Interviewer: The target is hypoxanthine-guanine-xanthine phosphoribosyltransferase from Tritrichomonas.

Its sequence is: MTETPMMDDLERVLYNQDDIQKRIRELAAELTEFYEDKNPVMICVLTGAVFFYTDLLKHLDFQLEPDYIICSSYSGTKSTGNLTISKDLKTNIEGRHVLVVEDIIDTGLTMYQLLNNLQMRKPASLKVCTLCDKDIGKKAYDVPIDYCGFVVENRYIIGYGFDFHNKYRNLPVIGILKESVYT

The starting minibinder is: SEVEEEADELVLEMIRALAEVPEYDPELYGLMAAMLDIVERLPGADEEEEAELEEELDDLREEFDRWEERNR

A model of the two together, with the target as the first chain:
């Protein structure tokens, strides 16, 4: 859907489809350099990362094992340090090379907790690839980001997996949502 | 649960389909967006909501199967 009513809700397009796909090809080349002979487990952190993850896979011409995880760092009442995994990996990652693929790192809390959990499973290596790194100044949690697509403004981002009330995910661009939609 | 297991299967099938299409496919993106809505609502769903999600998942499965048939 290249021209849709959803586009009317954007204040500004940050990255169009061509921008995104070009960056993905660049990231894929970097990943290939490190992973091509390692048969890595590549973990999609659902839900928002799925379009990035699948577009990235199109350019990885080596043996890899896809998997996904669904997790949350809150339950409406719970503090930091407690990761809830509602759907865990199928793959045993002990001794494996592991790449976690995320849509955005904001404060770093969820990724920090997920990485701690996955490290306890004793992978041979554990790295992070994120489509977006949100520029919020100093992050509360210092997460190593090994591969980064874009650094984005501290605004409400939609499209390409990013949603507002589960809308806009299927827009093929990354944009800033108009304040009038959520205020 | 059985709904969660069915959802897991369909998610993986759709991920595979997304990885195989050569370019943006608006219909497939829309199907995946609907699937993600189900995935987000399923944890914590009560009995009534889970029944609604099961029906939505069945419909989505049928739509995806039709998409696959057209794009074989």
């Amino acid at each position: 859907m290249t021209e849709t009513p959803m586009m009317d809700d954007l204040e500004r397009v940050l990255y169009n489809q061509d921008d995104i796909q070009k960056r993905i090809r660049e990231l894929a080349a970097e990943l290939t350099e490190f992973y091509e002979d390692k048969n890595p487990v590549m973990i999609c952190v659902l839900t928002g990362a799925v379009f990035f993850y699948t577009d990235l896979l199109k350019h990885l011409d080596f043996q890899l094992e896809p998997d996904y995880i669904i997790c949350s760092s809150y339950s409406g009442t719970k503090s930091t340090g407690n990761l809830t995994i509602s759907k865990d990996l199928k793959t045993n990652i002990e001794g494996r090379h592991v790449l976690v693929v995320e849509d955005i790192i904001d404060t770093g809390l969820t990724m920090y907790q997920l990485l701690n959990n996955l490290q306890m499973r004793k992978p041979a290596s554990l790295k992070v690839c994120t489509l977006c790194d949100k520029d919020i100044g100093k992050k509360a949690y210092d997460v190593p980001i090994d591969y980064c697509g874009f650094v984005v403004e501290n605004r409400y981002i939609i499209g390409y997996g990013f949603d507002f009330h589960n809308k806009y995910r299927n827009l093929p661009v990354i944009g800033i949502l108009k304040e009038s939609v959520y205020t | 649960s059985e709904v969660e297991e069915e959802a897991d299967e369909l998610v993986l099938e759709m991920i595979r389909a997304l990885a195989e299409v050569p370019e943006y496919d608006p219909e497939l993106y829309g199907l995946m967006a609907a699937m993600l809505d189900i995935v987000e609502r399923l944890p914590g769903a009560d009995e009534e909501e889970e029944a609604e999600l099961e029906e939505e998942l069945d419909d989505l499965r049928e739509e995806f199967d039709r998409w696959e048939e057209r794009n074989r």

All structures and binding outcomes here are computed predictions, not experimental measurements.

Does L36I strengthen the binder's hold on the target?

Designer: No, predicted binding gets weaker. On the binder's second helix, both side chains touch target T47 and R169, so the contacts don't explain the drop. The starting design remains the baseline.

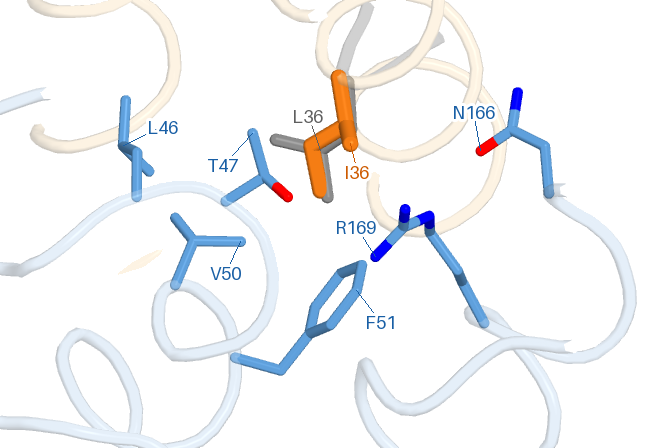
L36I near target T47 and R169, with the old side chain gray, the new one orange and target residues blue. Each close-up shows one of several predicted models, with close polar atoms joined by dashes; only those that persist from model to model count as bonds in the text.

Interviewer: Will L36E/E52R let the binder engage the target more strongly?

Designer: Yes, more strongly in the prediction, and this becomes the baseline. Binder E36 keeps leucine's contacts, adding a salt bridge to target R169 and a hydrogen bond to the G48 backbone. Binder A33 also meets R169. Position 52, on the third helix, has no lasting target contact either way, so the carboxylate is the likelier cause, though it isn't tested alone.

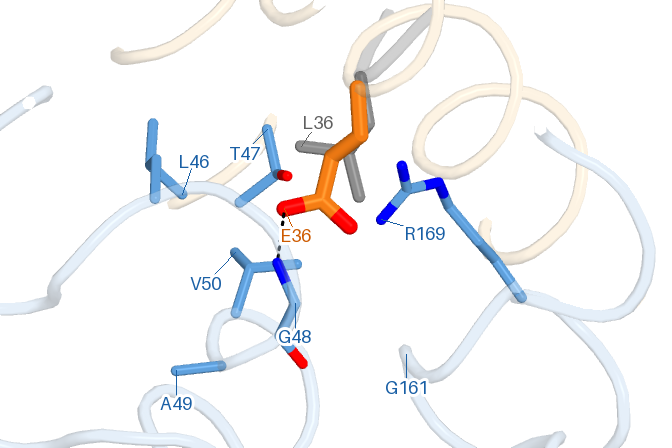
L36E beside target T47, G48 and R169.

Interviewer: Would the A33R/E36N variant hurt the binder's grip?

Designer: Yes, it is expected to weaken binding. Neutral N36 still touches target T47 but loses the R169 salt bridge and G48 hydrogen bond. A turn away, binder R33 gives up alanine's contact with target R169 and only grazes F51. A more positive surface probably suits R169 poorly.

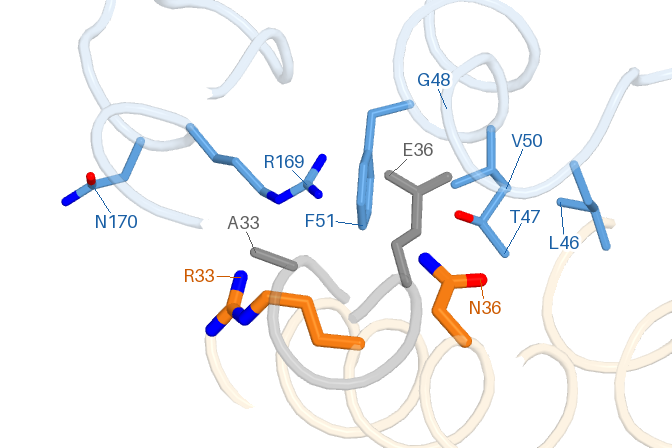
A33R/E36N with target T47, G48, F51 and R169.

Interviewer: Does E36L/D37E strengthen binding?

Designer: No, modelled binding gets weaker. Leucine rests against target T47, V50 and R169 but cannot supply glutamate's polar bonds. Next door, the longer E37 touches target N166 without aspartate's hydrogen bond. Either loss could matter.

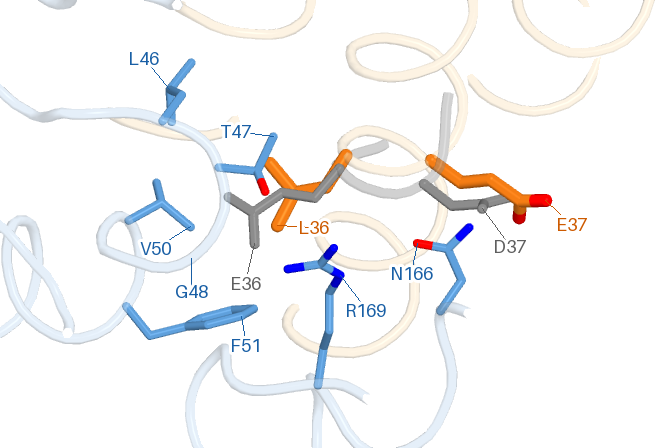
E36L/D37E among target T47, V50, N166 and R169.

Interviewer: Will L28A make the binder engage more strongly?

Designer: Yes, the prediction is stronger, and L28A joins the baseline. Neither side chain at this second-helix position steadily touches the target, but the first helix's contacts shift. Binder L12 gains target P66 and D67, and binder R16 also reaches P66. Meanwhile binder I15 leaves target V50, and binder L18 loses its packing against target F51 and T54. The smaller residue may let the helices settle differently.

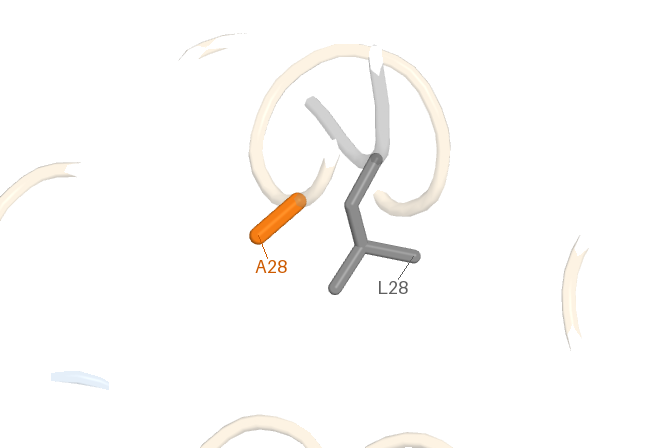
L28A, with no target residue near enough to draw.

Interviewer: Would P26I hurt the grip?

Designer: Yes, predicted binding falls sharply. Neither residue has a stable target contact, though binder L12 and R16 lose target P66 as other contacts rearrange. Proline often suits the start of a helix, and here it may position the second helix and the preceding loop.

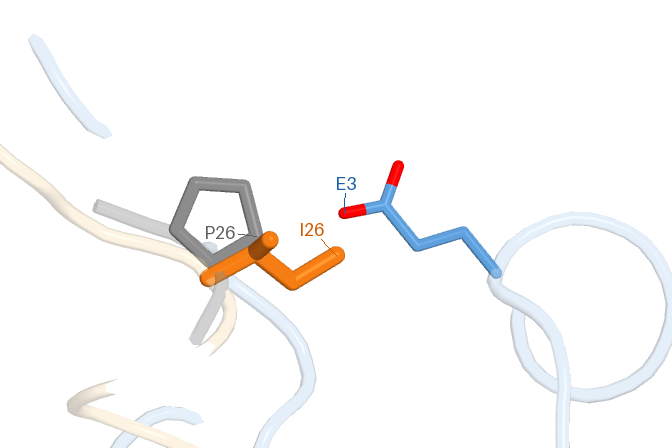
P26I with target E3.

Interviewer: Does P22E/P26I strengthen binding?

Designer: No, computed binding is much weaker. In the binder's loop, E22 makes a backbone hydrogen bond with target K58, which proline only brushed, and I26 grazes target N170. Binder Y24 moves from target Q17 and P172 to T54, D55 and K58. P26I alone is very costly, and P22E doesn't rescue it.

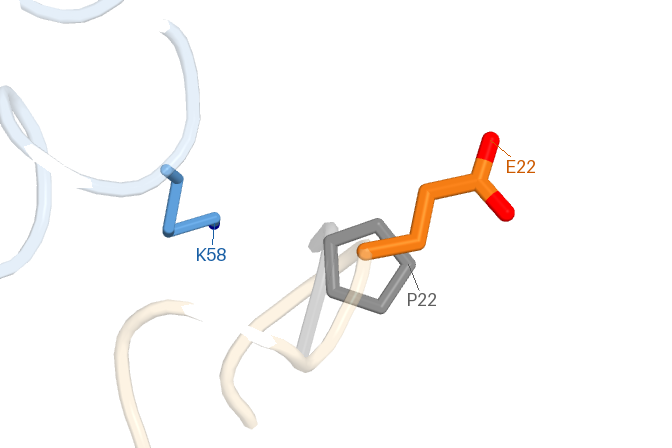
P22E beside target K58.

Interviewer: Will P26I/Y29R give stronger engagement?

Designer: No, far weaker by prediction. Binder Y29, on the second helix, hydrogen-bonds to target Q17 and D55 and lies against F51, Y160, N170 and P172. Arginine keeps F51 and forms a salt bridge with D55, but loses the rest and approaches the target's positive K58. With P26I present, arginine's share of the loss is unclear.

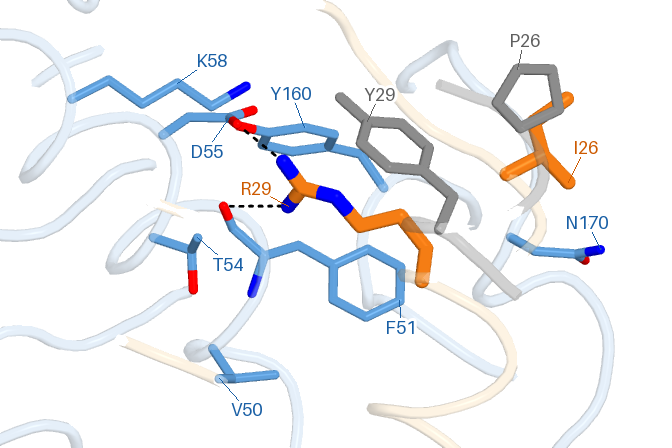
P26I/Y29R with target F51, D55, K58 and N170.

Interviewer: Would A19V/A33I loosen the binder's hold?

Designer: Yes, the modelled hold weakens. On the first helix, V19 adds target K58 to alanine's L57 contact, while binder I33 adds target F51 to R169. However, binder L12 loses target D67, and binder Y29 loses target Y160 and its bond to Q17. Added bulk may displace useful contacts elsewhere.

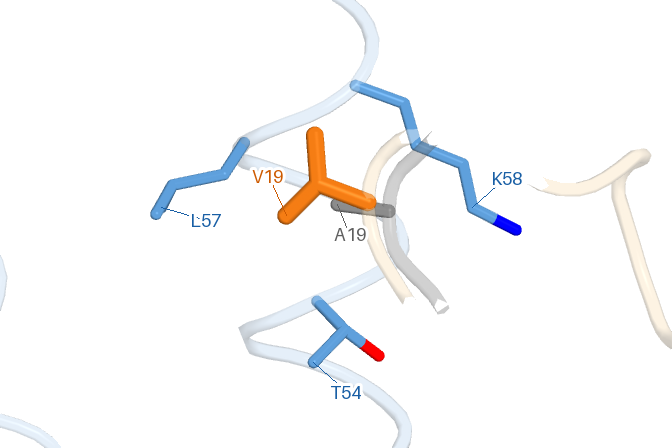
A19V beside target T54, L57 and K58.

Interviewer: Does L18A/Y29R improve binding?

Designer: No, it is predicted to get weaker. First-helix A18 sits against target T54, which leucine only skimmed. Binder R29 pairs with target D55 and touches F51 and Y160, but lacks tyrosine's contacts with Q17, N170 and P172. A salt bridge may not replace the ring's broad fit, although L18A could contribute.

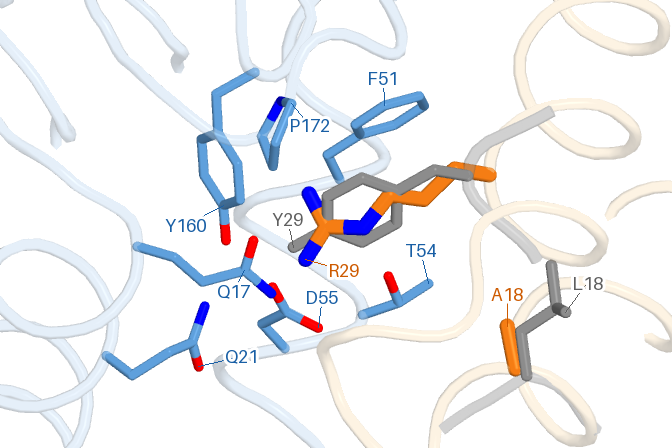
L18A/Y29R among target F51, T54, D55 and Y160.

Interviewer: Will A19V/D37E let the binder engage more strongly?

Designer: No, less strongly as modelled. Valine reaches target T54 and K58 as well as L57, while E37 loses the hydrogen bond to target N166. The first helix also gives up its contacts with target P66 and D67. Both substitutions may play a part.

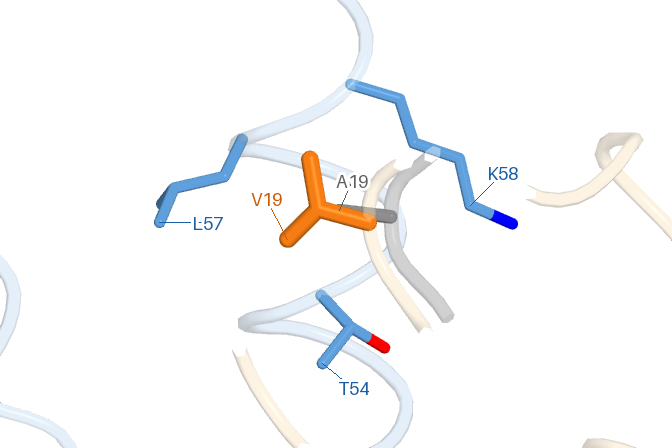
A19V with target T54, L57 and K58.

Interviewer: Would P22A/D37E hurt the grip?

Designer: Yes, the predicted loss is large. In the baseline, P22 brushes target K58 and D37 hydrogen-bonds to target N166. The variant can't be placed reliably on the target, so there are no new contacts to interpret. Removing proline might loosen the loop, but that is conjecture.

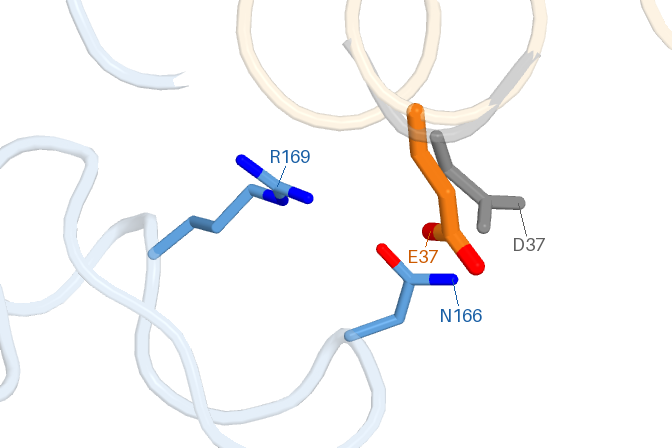
D37E near target N166 and R169, with the variant overlaid on the baseline's pose.

Interviewer: Does A19V alone strengthen binding?

Designer: No, computed binding weakens. Valine again touches target T54, L57 and K58, while binder L12 loses target P66 and D67. This isolates a cost for valine, perhaps because its branched side chain props the first helix away from those residues.

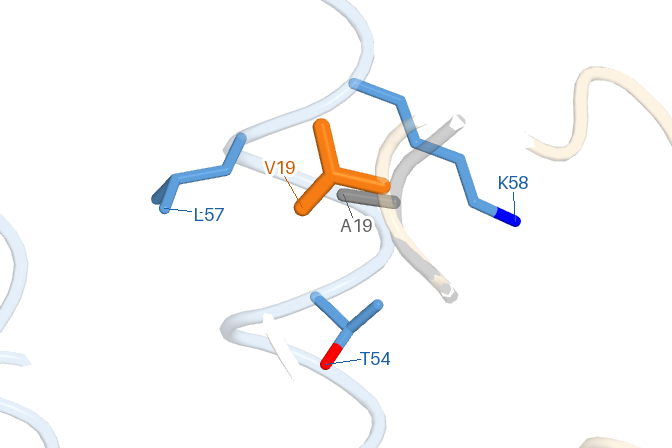
A19V alone, next to target T54, L57 and K58.

Interviewer: Will Y24N/D37G engage the target more strongly?

Designer: No, less strongly in the prediction. In the loop, N24 keeps target Q17 but loses the ring's contact with P172. Binder G37 loses the hydrogen bond to target N166, and glycine may also destabilize the helix. Their effects can't be separated here.

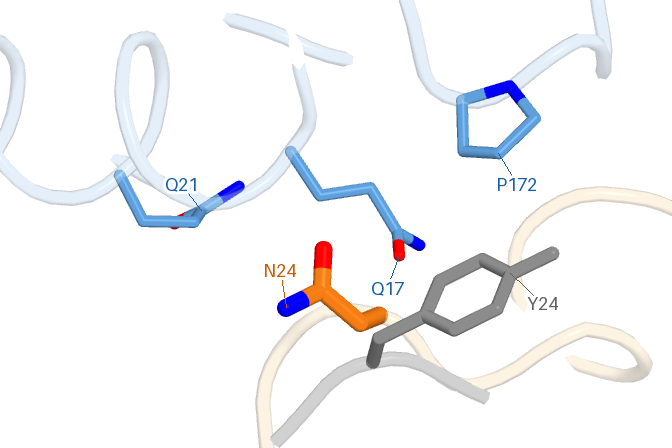
Y24N near target Q17, Q21 and P172.

Interviewer: Would I15V/A19Y weaken the hold?

Designer: Yes, it is expected to weaken greatly. First-helix V15 retains isoleucine's contact with target Y53, and Y19 touches target K58 as well as L57. Binder L12 loses target P66 and D67, and binder M32 loses target T54. That fits crowding at position 19, though I15V may share the cost.

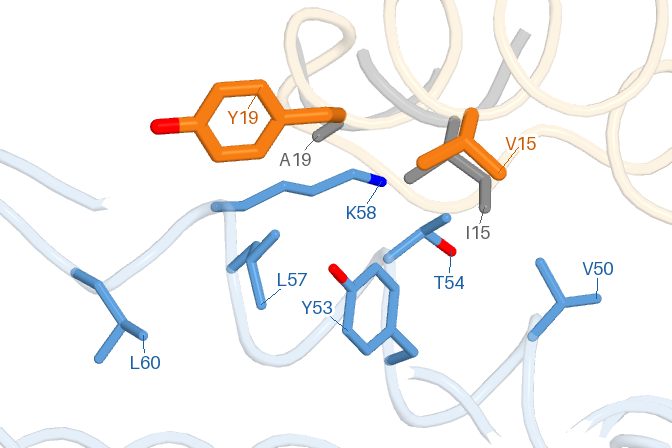
I15V/A19Y with target Y53, T54, L57 and K58.

Interviewer: Does Y29M/E40H strengthen binding?

Designer: No, predicted binding is far weaker. Methionine keeps target F51 and N170 but loses Y160, P172 and the hydrogen bonds to Q17 and D55. Farther along the second helix, H40 has no lasting contact where glutamate formed a salt bridge with target R169. Losing polar bonds at both sites plausibly explains the drop.

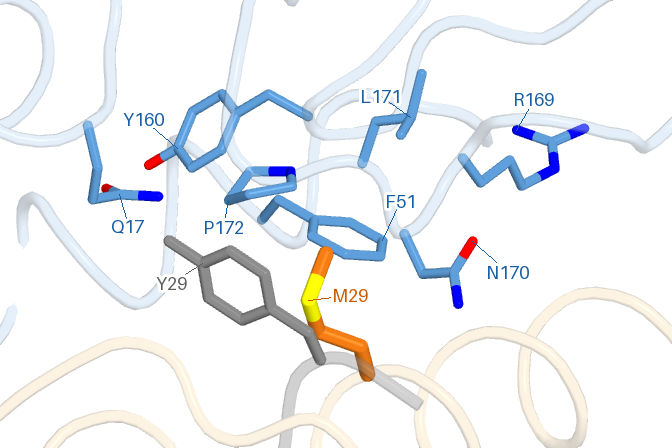
Y29M among target Q17, F51, Y160, N170 and P172.

Interviewer: Will V11N/M32I let the binder engage more strongly?

Designer: No, far less strongly by prediction, and no reliable bound arrangement emerges. In the baseline, first-helix V11 meets target Y68, and second-helix M32 lies across target V50, F51 and T54. Polar asparagine and branched isoleucine may fit these surfaces poorly, but no new contacts confirm that.

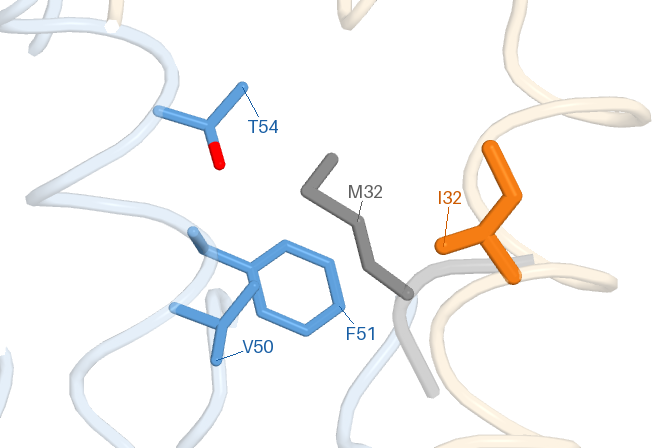
M32I near target V50, F51 and T54, with the variant overlaid on the baseline's pose.

Interviewer: Which design comes out best overall?

Designer: The L28A/L36E/E52R variant, which has a confidently modelled interface and is predicted to bind better than the start.

Its sequence is: SEVEEEADELVLEMIRALAEVPEYDPEAYGLMAAMEDIVERLPGADEEEEARLEEELDDLREEFDRWEERNR

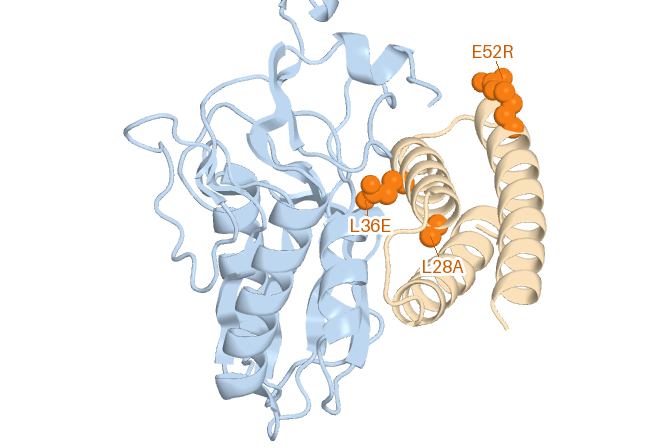
The final complex, with the target pale blue, the binder pale orange and the side chains changed by L28A/L36E/E52R as orange spheres.

Interviewer: What does this target want from a binder?

Designer: The predictions favor acidic side chains along the second helix. In the final design, E36 hydrogen-bonds to the target backbone at G48, A49 and V50. Binder E36 and E40 both pair with target R169, and the short D37 bonds to target N166.

They also favor keeping tyrosine at binder position 29, with its ring against target F51 and its hydroxyl bonded to Q17 and D55, and at 24, against target P172. Hydrophobic binder residues cover much of the rest: V11 and L12 at target Y68, I15 at target Y53, and M32 at target V50 and F51. Much of this rests on paired substitutions or contacts alone, so individual contributions are uncertain.

Single substitutions favor alanine at binder positions 19 and 28 and proline at 26, even though the latter two positions make no steady target contact. The predictions argue against adding bulk at 19, replacing that proline with isoleucine, or giving up well-placed polar bonds for extra packing.